Interviewer: The target is a DUF4286 domain-containing protein from unclassified Bacteroidota, possibly just one domain of it: MGEGPPNENQRSKTETPERETPTPKPPRMVIYEVNLAVESDRVNEYSAWLEEHVREMLELDGFENAALYARSSPEDTPDEDADAPDRVPEGERHWTVHYHLDSREALDRYLDEDADAMRADADSGGSGGAFFDSATVTERRVLESRKVFSHQER

The starting minibinder is: SSASAADLSPEEQRRLREEFERTLVEYQRLLAQNAVDRQRHLVQSVDQLRRELQAARAAGDTAAQIKLMQMMIKAMKVLIRMLRKKQAAAAAAQ

Predicted starting complex, target first:
Amino acid sequence: MGEGPPNENQRSKTETPERETPTPKPPRMVIYEVNLAVESDRVNEYSAWLEEHVREMLELDGFENAALYARSSPEDTPDEDADAPDRVPEGERHWTVHYHLDSREALDRYLDEDADAMRADADSGGSGGAFFDSATVTERRVLESRKVFSHQER
Amino acid sequence: SSASAADLSPEEQRRLREEFERTLVEYQRLLAQNAVDRQRHLVQSVDQLRRELQAARAAGDTAAQIKLMQMMIKAMKVLIRMLRKKQAAAAAAQ
């Protein structure tokens, strides 16, 4: 699981300025991104389970909302250097869940206290790695907001 | 983790059992007050872990018992926080 840097404001301004510079409003929200590969044969069953799992995640402290995405870039050849001879790559769907958390502290608390329970539930689907064979978490990332751009900005 | 189970001292094992029992009582109390939540996937996972714990006790497998109690404590604590948050939100909406 990805663990982020300390909860420090990203400021590097000098304290005694004669002339103020607008301090950027740092949005402290973070996105916890979970990337998945799901066997096509099991997509409907896994999707139903995943939607309930996401709803449970949203009940944890600091989780604001979530979005589920289908990744549309590569069809079945995400990495030609990867070795996966025991799986059928053409039979996979690639999904991404973005969990929006209100702070890095909330994410750190989740990782420290709750993640083991939620990952065990997600990885096993109940027993013996059955969901693990049909769905895999391929990557976990933390996205920290750096700047927000709006259409009307000059 | 199973390696941790093999390394617990008798005092640590006693503290684990006490924590497990207190957590289970609070979990069951909250779940009884929230009957709809018995269908949650995480609740079903706790139920399965509990069945596995019963089997480990019948087999006399102390390492498995410790591992399963640790796993159950983690899952139950998550559920306790979820259920308490749900109750607080419902009270605030009144």

Designer: Every structure and binding effect discussed here is inferred by computation, not observed.

Interviewer: The first trial puts R40E and R81D into the binder. What happens?

Designer: The pair is predicted to impair binding severely. R40, in a loop, forms a salt bridge with the target's E59, and R81, in helix 3, forms one with the target's D114. Reversing both charges probably turns attraction into repulsion, and the variant has no reliable placement on the target.

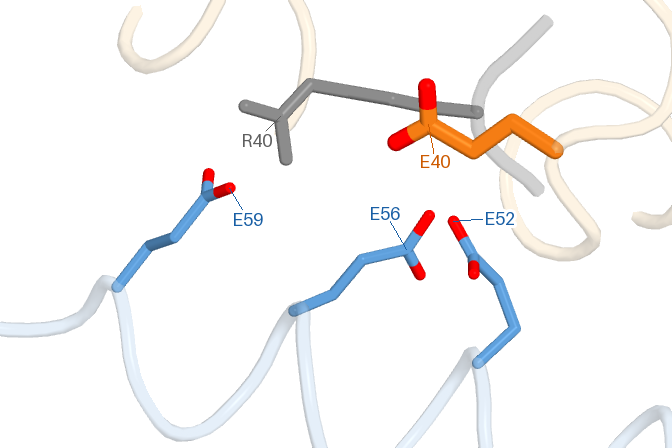
R40E beside E52, E56 and E59, with the old side chain gray, the new one orange and target residues blue. Here and below, any dashes link polar atoms that lie close in one sampled model; a bond that most other predictions lack is treated as absent in the text.

Interviewer: What about K74W with K85Q, both in helix 3?

Designer: They are predicted to impair binding greatly. K74 lies against the target's D116 and pairs with its charge, while K85 hydrogen-bonds to the backbone of the target's E59. The new binding arrangement is uncertain, but losing positive charge beside an acidic surface is a plausible cause.

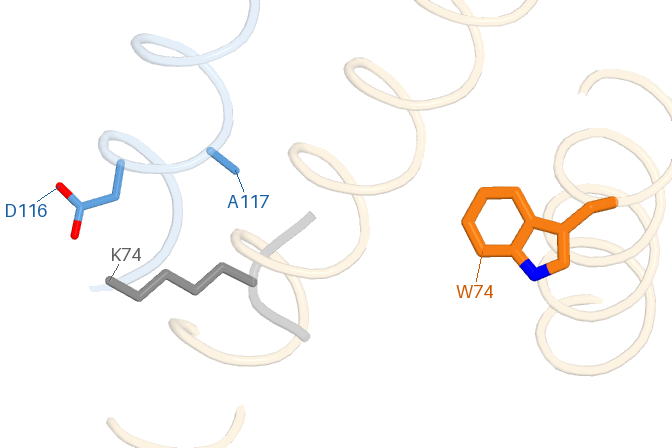
K74W, overlaid on the earlier pose, near target D116 and A117.

Interviewer: And R40M with L42H?

Designer: A large impairment of binding is predicted, with no dependable pose. Methionine cannot keep R40's salt bridge. L42, in helix 2, makes a backbone hydrogen bond to the target's E56 and rests against its D121, where a polar histidine ring may fit poorly. Either mutation could be responsible.

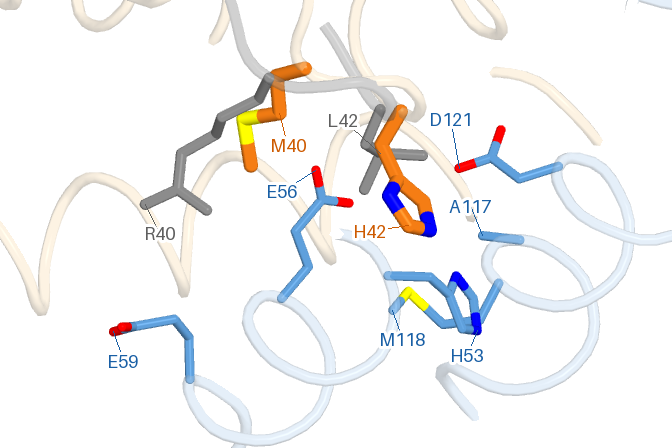
R40M and L42H with target E56, E59, M118 and D121.

Interviewer: How do R81K and M82R fare?

Designer: These too are predicted to impair binding sharply. Lysine keeps the charge that pairs with the target's D114, though with less reach. M82, in helix 3, nestles among the target's E56, E59, L60 and M118, and arginine would push a charge into that partly hydrophobic patch. That seems the harsher change, but the pose is too uncertain to tell.

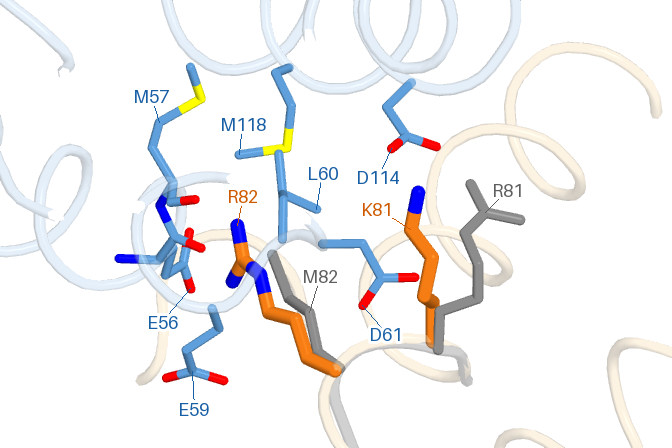
R81K and M82R, overlaid on the earlier pose, near target E59, L60, D114 and M118.

Interviewer: What comes of Q48R with V78I?

Designer: Together they are predicted to improve binding. In helix 2, Q48 only grazes the target's G126, whereas the longer arginine hydrogen-bonds to its S124. In helix 3, V78 touches the target's D114, and isoleucine's extra carbon reaches M118 as well. The binder's M71 gains contact with A120, while its M82 loses E56. A new hydrogen bond and fuller hydrophobic packing could both contribute. This becomes the best design so far, and both mutations carry forward.

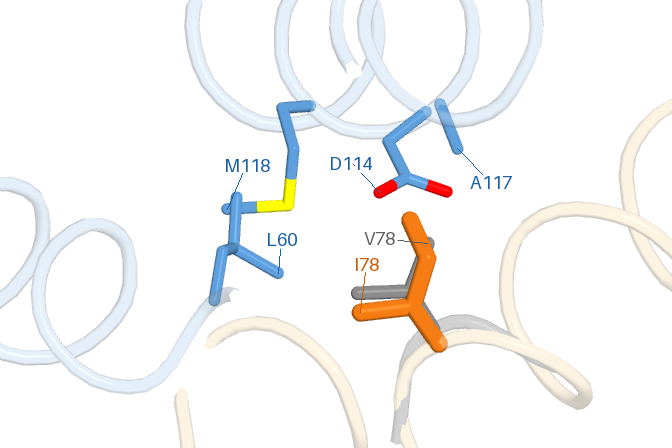
V78I among target L60, D114, A117 and M118.

Interviewer: On that background, what do R40N and M71G do?

Designer: They are predicted to impair binding. N40 touches the target's E56 but gives up the salt bridge to E59. M71, in helix 3, covers the target's D116, A117 and A120, and glycine keeps no lasting contact. The binder's L42 also loses its backbone hydrogen bond, and although its H41 now leans on E56, its D37 sits near the target's like-charged E52. The losses appear to outweigh the new contacts.

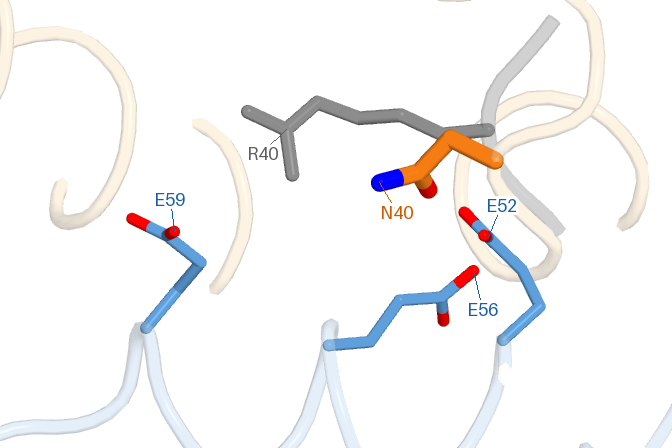
R40N near target E52, E56 and E59.

Interviewer: What about H41V and L42V in helix 2?

Designer: The prediction is that they impair binding badly, leaving no trustworthy pose. H41 hydrogen-bonds to the target's W49, lies against W49 and E52, and makes a backbone hydrogen bond to E56. L42 now touches the target's M118 as well as D121. Valines branch close to the backbone and are less favorable in helices, so they may distort this stretch or fill the space poorly.

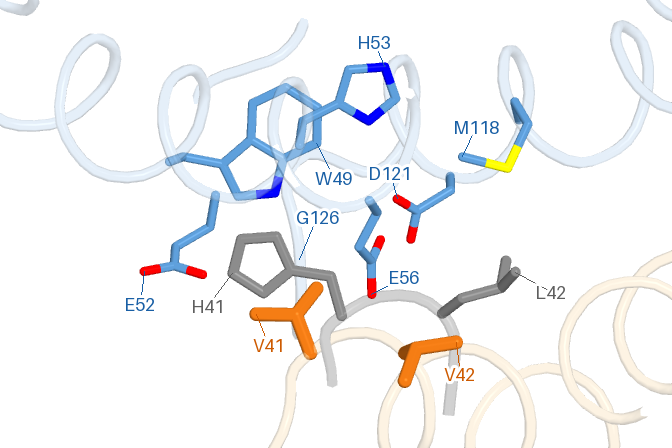
H41V and L42V, overlaid on the earlier pose, near target W49, E52, E56 and M118.

Interviewer: Next is M82Y with K85N.

Designer: That combination is predicted to impair binding heavily, and its placement is unresolved. M82 sits against the target's E59 and L60, where a rigid, hydroxyl-tipped ring may be awkward. In the best design so far, K85 forms a salt bridge with the target's D61 besides its bond to the E59 backbone. Asparagine has neither its charge nor its length.

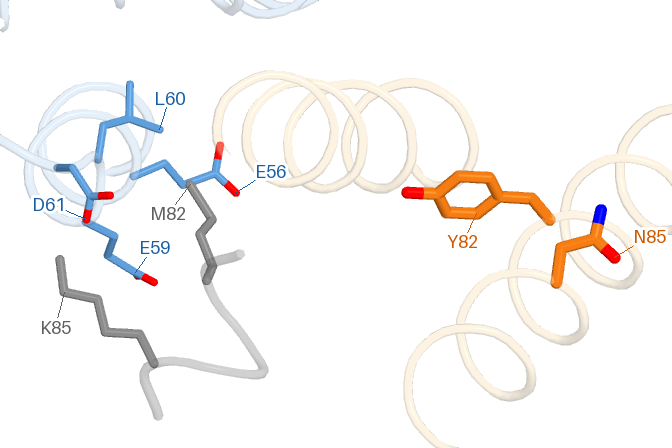
M82Y and K85N, overlaid on the earlier pose, near target E59, L60 and D61.

Interviewer: And L42W with K85L?

Designer: Again they are predicted to impair binding by a wide margin, with no convincing pose. Tryptophan may be too bulky for L42's place by the target's M118 and D121. A leucine side chain at 85 can offer neither the hydrogen bond to E59 nor the salt bridge to D61.

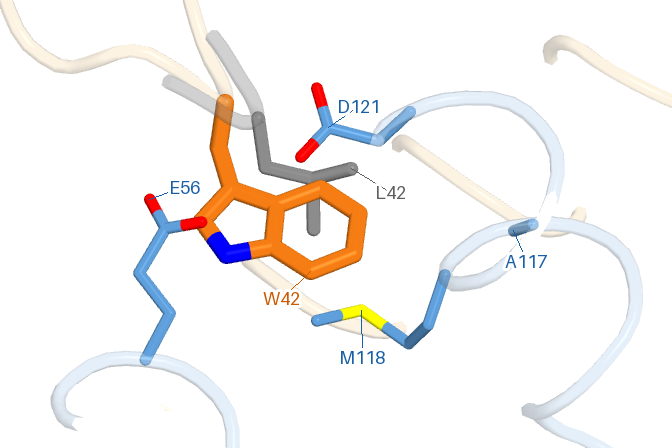
L42W, overlaid on the earlier pose, near target E56, M118 and D121.

Interviewer: What does the trial of I78A and M82Q show?

Designer: A major impairment of binding is predicted. I78 and M82, a helical turn apart, cover the target's M118 and L60 respectively. Alanine removes bulk and glutamine adds polarity, so the pair probably weakens this hydrophobic contact, though the structure is too doubtful to confirm it.

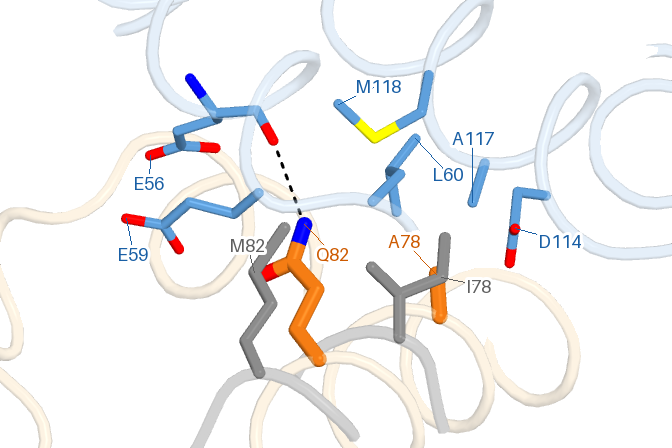
I78A and M82Q with target E59, L60, D114 and M118.

Interviewer: How about K74Y with M82N?

Designer: They are predicted to impair binding drastically, and the binder finds no well-defined position. Tyrosine, like tryptophan earlier, cannot supply K74's salt bridge to the target's D116. Asparagine is a short, polar substitute for methionine beside the target's L60. The two effects cannot be separated.

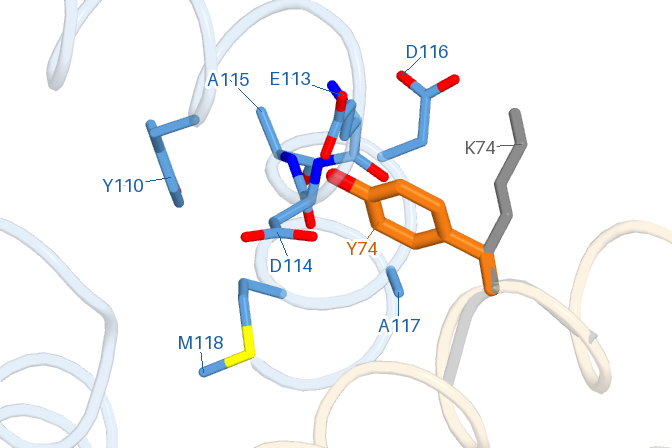
K74Y, overlaid on the earlier pose, near target D114, D116 and A117.

Interviewer: What happens with R40Y and I78L?

Designer: This pair is predicted to impair binding. Y40 rests on the target's E56 and hydrogen-bonds to E59, replacing the salt bridge. L78 keeps D114 and M118 and adds L60. Elsewhere, the binder's H41 gains contact with E56 and its K86 pairs with E59, while L42 loses D121 and M71 loses A120. With gains as well as losses, the contacts don't clearly explain the result, though the missing charge at 40 may matter.

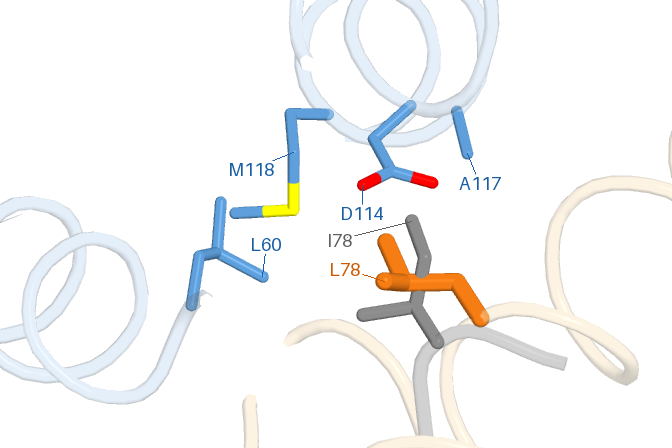
I78L among target L60, D114, A117 and M118.

Interviewer: And Q39N with H41P?

Designer: They are predicted to improve binding greatly. Binder position 39, in the loop, has no persistent target contact before or after. P41 gives up histidine's hydrogen bonds but lies against the target's W49, E52, H53 and E56. The binder's R40 adds contact and a salt bridge with E56, and its R48 pairs with D121, although L42 loses touch with that residue.

Proline often suits the start of a helix, and its ring may both fit this patch and steady the backbone in a way valine would not. Still, an indirect effect of Q39N cannot be excluded. Both mutations carry forward in the new best design so far.

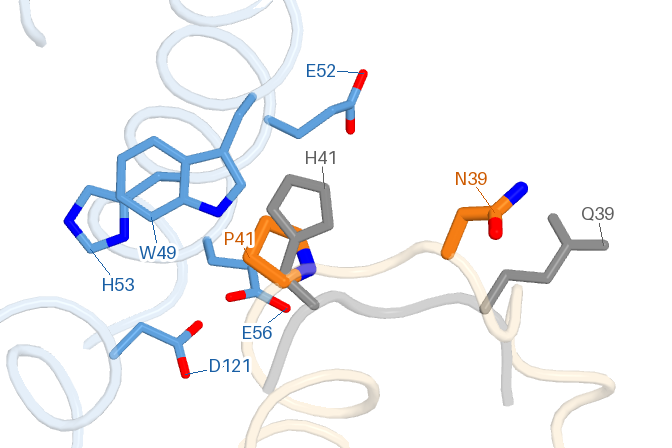
Q39N and H41P with target W49, E52, H53 and E56.

Interviewer: From there, what do I78H and R81Y do?

Designer: A steep impairment of binding is predicted, and the pose becomes unreliable. Histidine brings polarity to I78's place beside the target's M118, and tyrosine removes R81's charge pairing with D114. Both of the binder's contacts with D114 are altered at once.

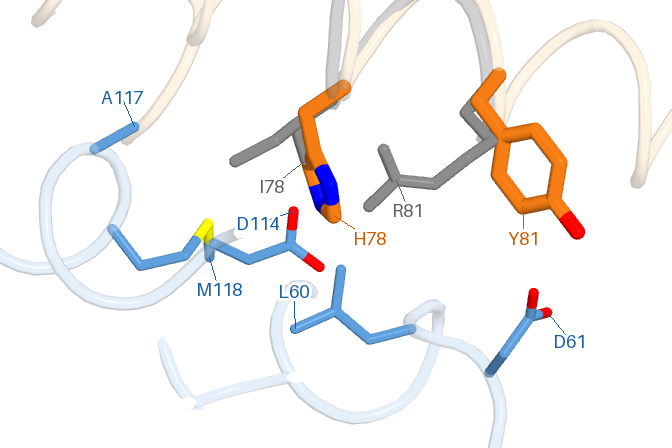
I78H and R81Y, overlaid on the earlier pose, near target L60, D114 and M118.

Interviewer: What about S45K and R48Y in helix 2?

Designer: They are predicted to leave binding essentially unchanged. S45 hydrogen-bonds to the target's D121, while R48 pairs with D121 and bonds to S124. In their place, K45 touches A117 and hydrogen-bonds to the backbone of D116, A117 and R119, and Y48 lies against G125 and S127. The binder shifts, and its M71 loses D116 and A117. The new contacts seem to offset the lost ones, and the best design so far stays as it is.

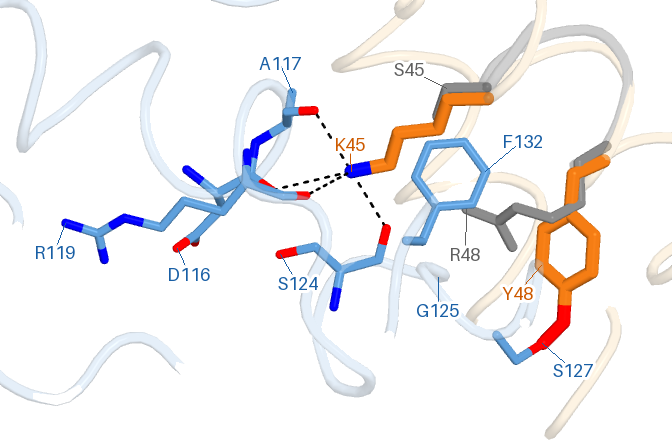
S45K and R48Y with target D116, A117, R119, G125 and S127.

Interviewer: How do L42I and M82F compare?

Designer: They are predicted to impair binding. I42 keeps the backbone hydrogen bond to the target's E56 and leans on that residue, but loses M118. F82 keeps the target's E59 but loses L60. Both replacements are hydrophobic, yet each misses a hydrophobic partner, which suggests that shape matters too.

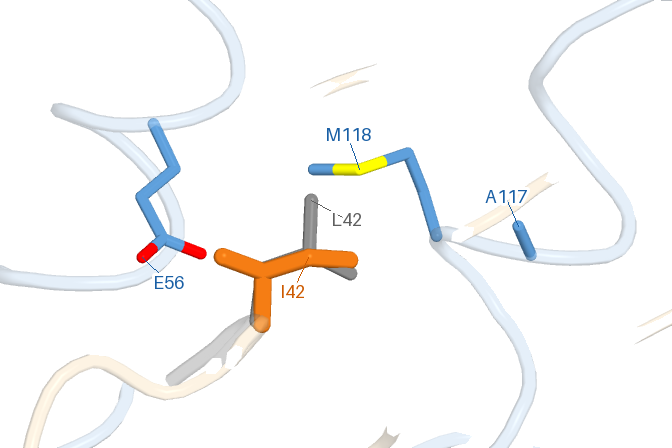
L42I near target E56, A117 and M118.

Interviewer: And L42P with V43F?

Designer: The pair is predicted to impair binding profoundly, with no credible pose. Proline lacks the backbone NH that L42 probably donates to the target's E56, so what may suit position 41 need not suit its neighbor. V43, also in helix 2, merely brushes E56, and phenylalanine could crowd that spot.

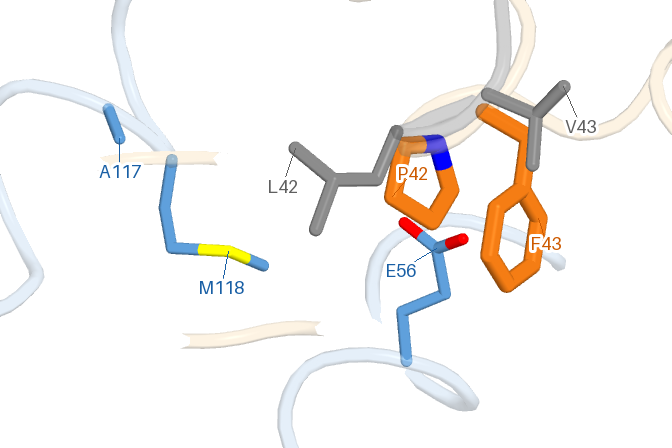
L42P and V43F, overlaid on the earlier pose, near target E56, A117 and M118.

Interviewer: Which design comes out best overall?

Designer: The one carrying Q39N, H41P, Q48R and V78I. It is predicted to improve binding greatly over the start, and its modelled interface is confident. Its sequence is: SSASAADLSPEEQRRLREEFERTLVEYQRLLAQNAVDRNRPLVQSVDRLRRELQAARAAGDTAAQIKLMQMMIKAMKILIRMLRKKQAAAAAAQ

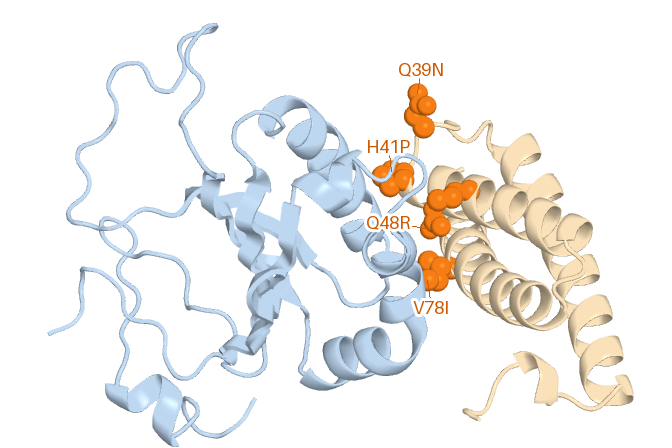
The final complex, with the target pale blue, the binder pale orange and side chains that differ from the start as orange spheres.

Interviewer: So what does this target want from a binder?

Designer: The predictions favor positive charges around a closely fitted hydrophobic center. The binder's R40 pairs with the target's E56 and E59, K74 with D116, R81 with D114 and K85 with D61. Among them, L42 and I78 meet the target's M118, M82 meets L60, and M71 covers D116 and A117. Flexible or branched aliphatic side chains of the right shape seem to suit these places.

The predictions also favor proline at 41 against the target's W49 and H53, followed by a residue whose backbone can bond to E56. S45 and R48 engage the target's D121, although lysine and tyrosine together do about as well there.

Because mutations come in pairs, individual preferences remain inferences. The patterns to avoid are removing or reversing the charges at 40, 74, 81 and 85, proline at 42, and small, polar or aromatic replacements in the hydrophobic center.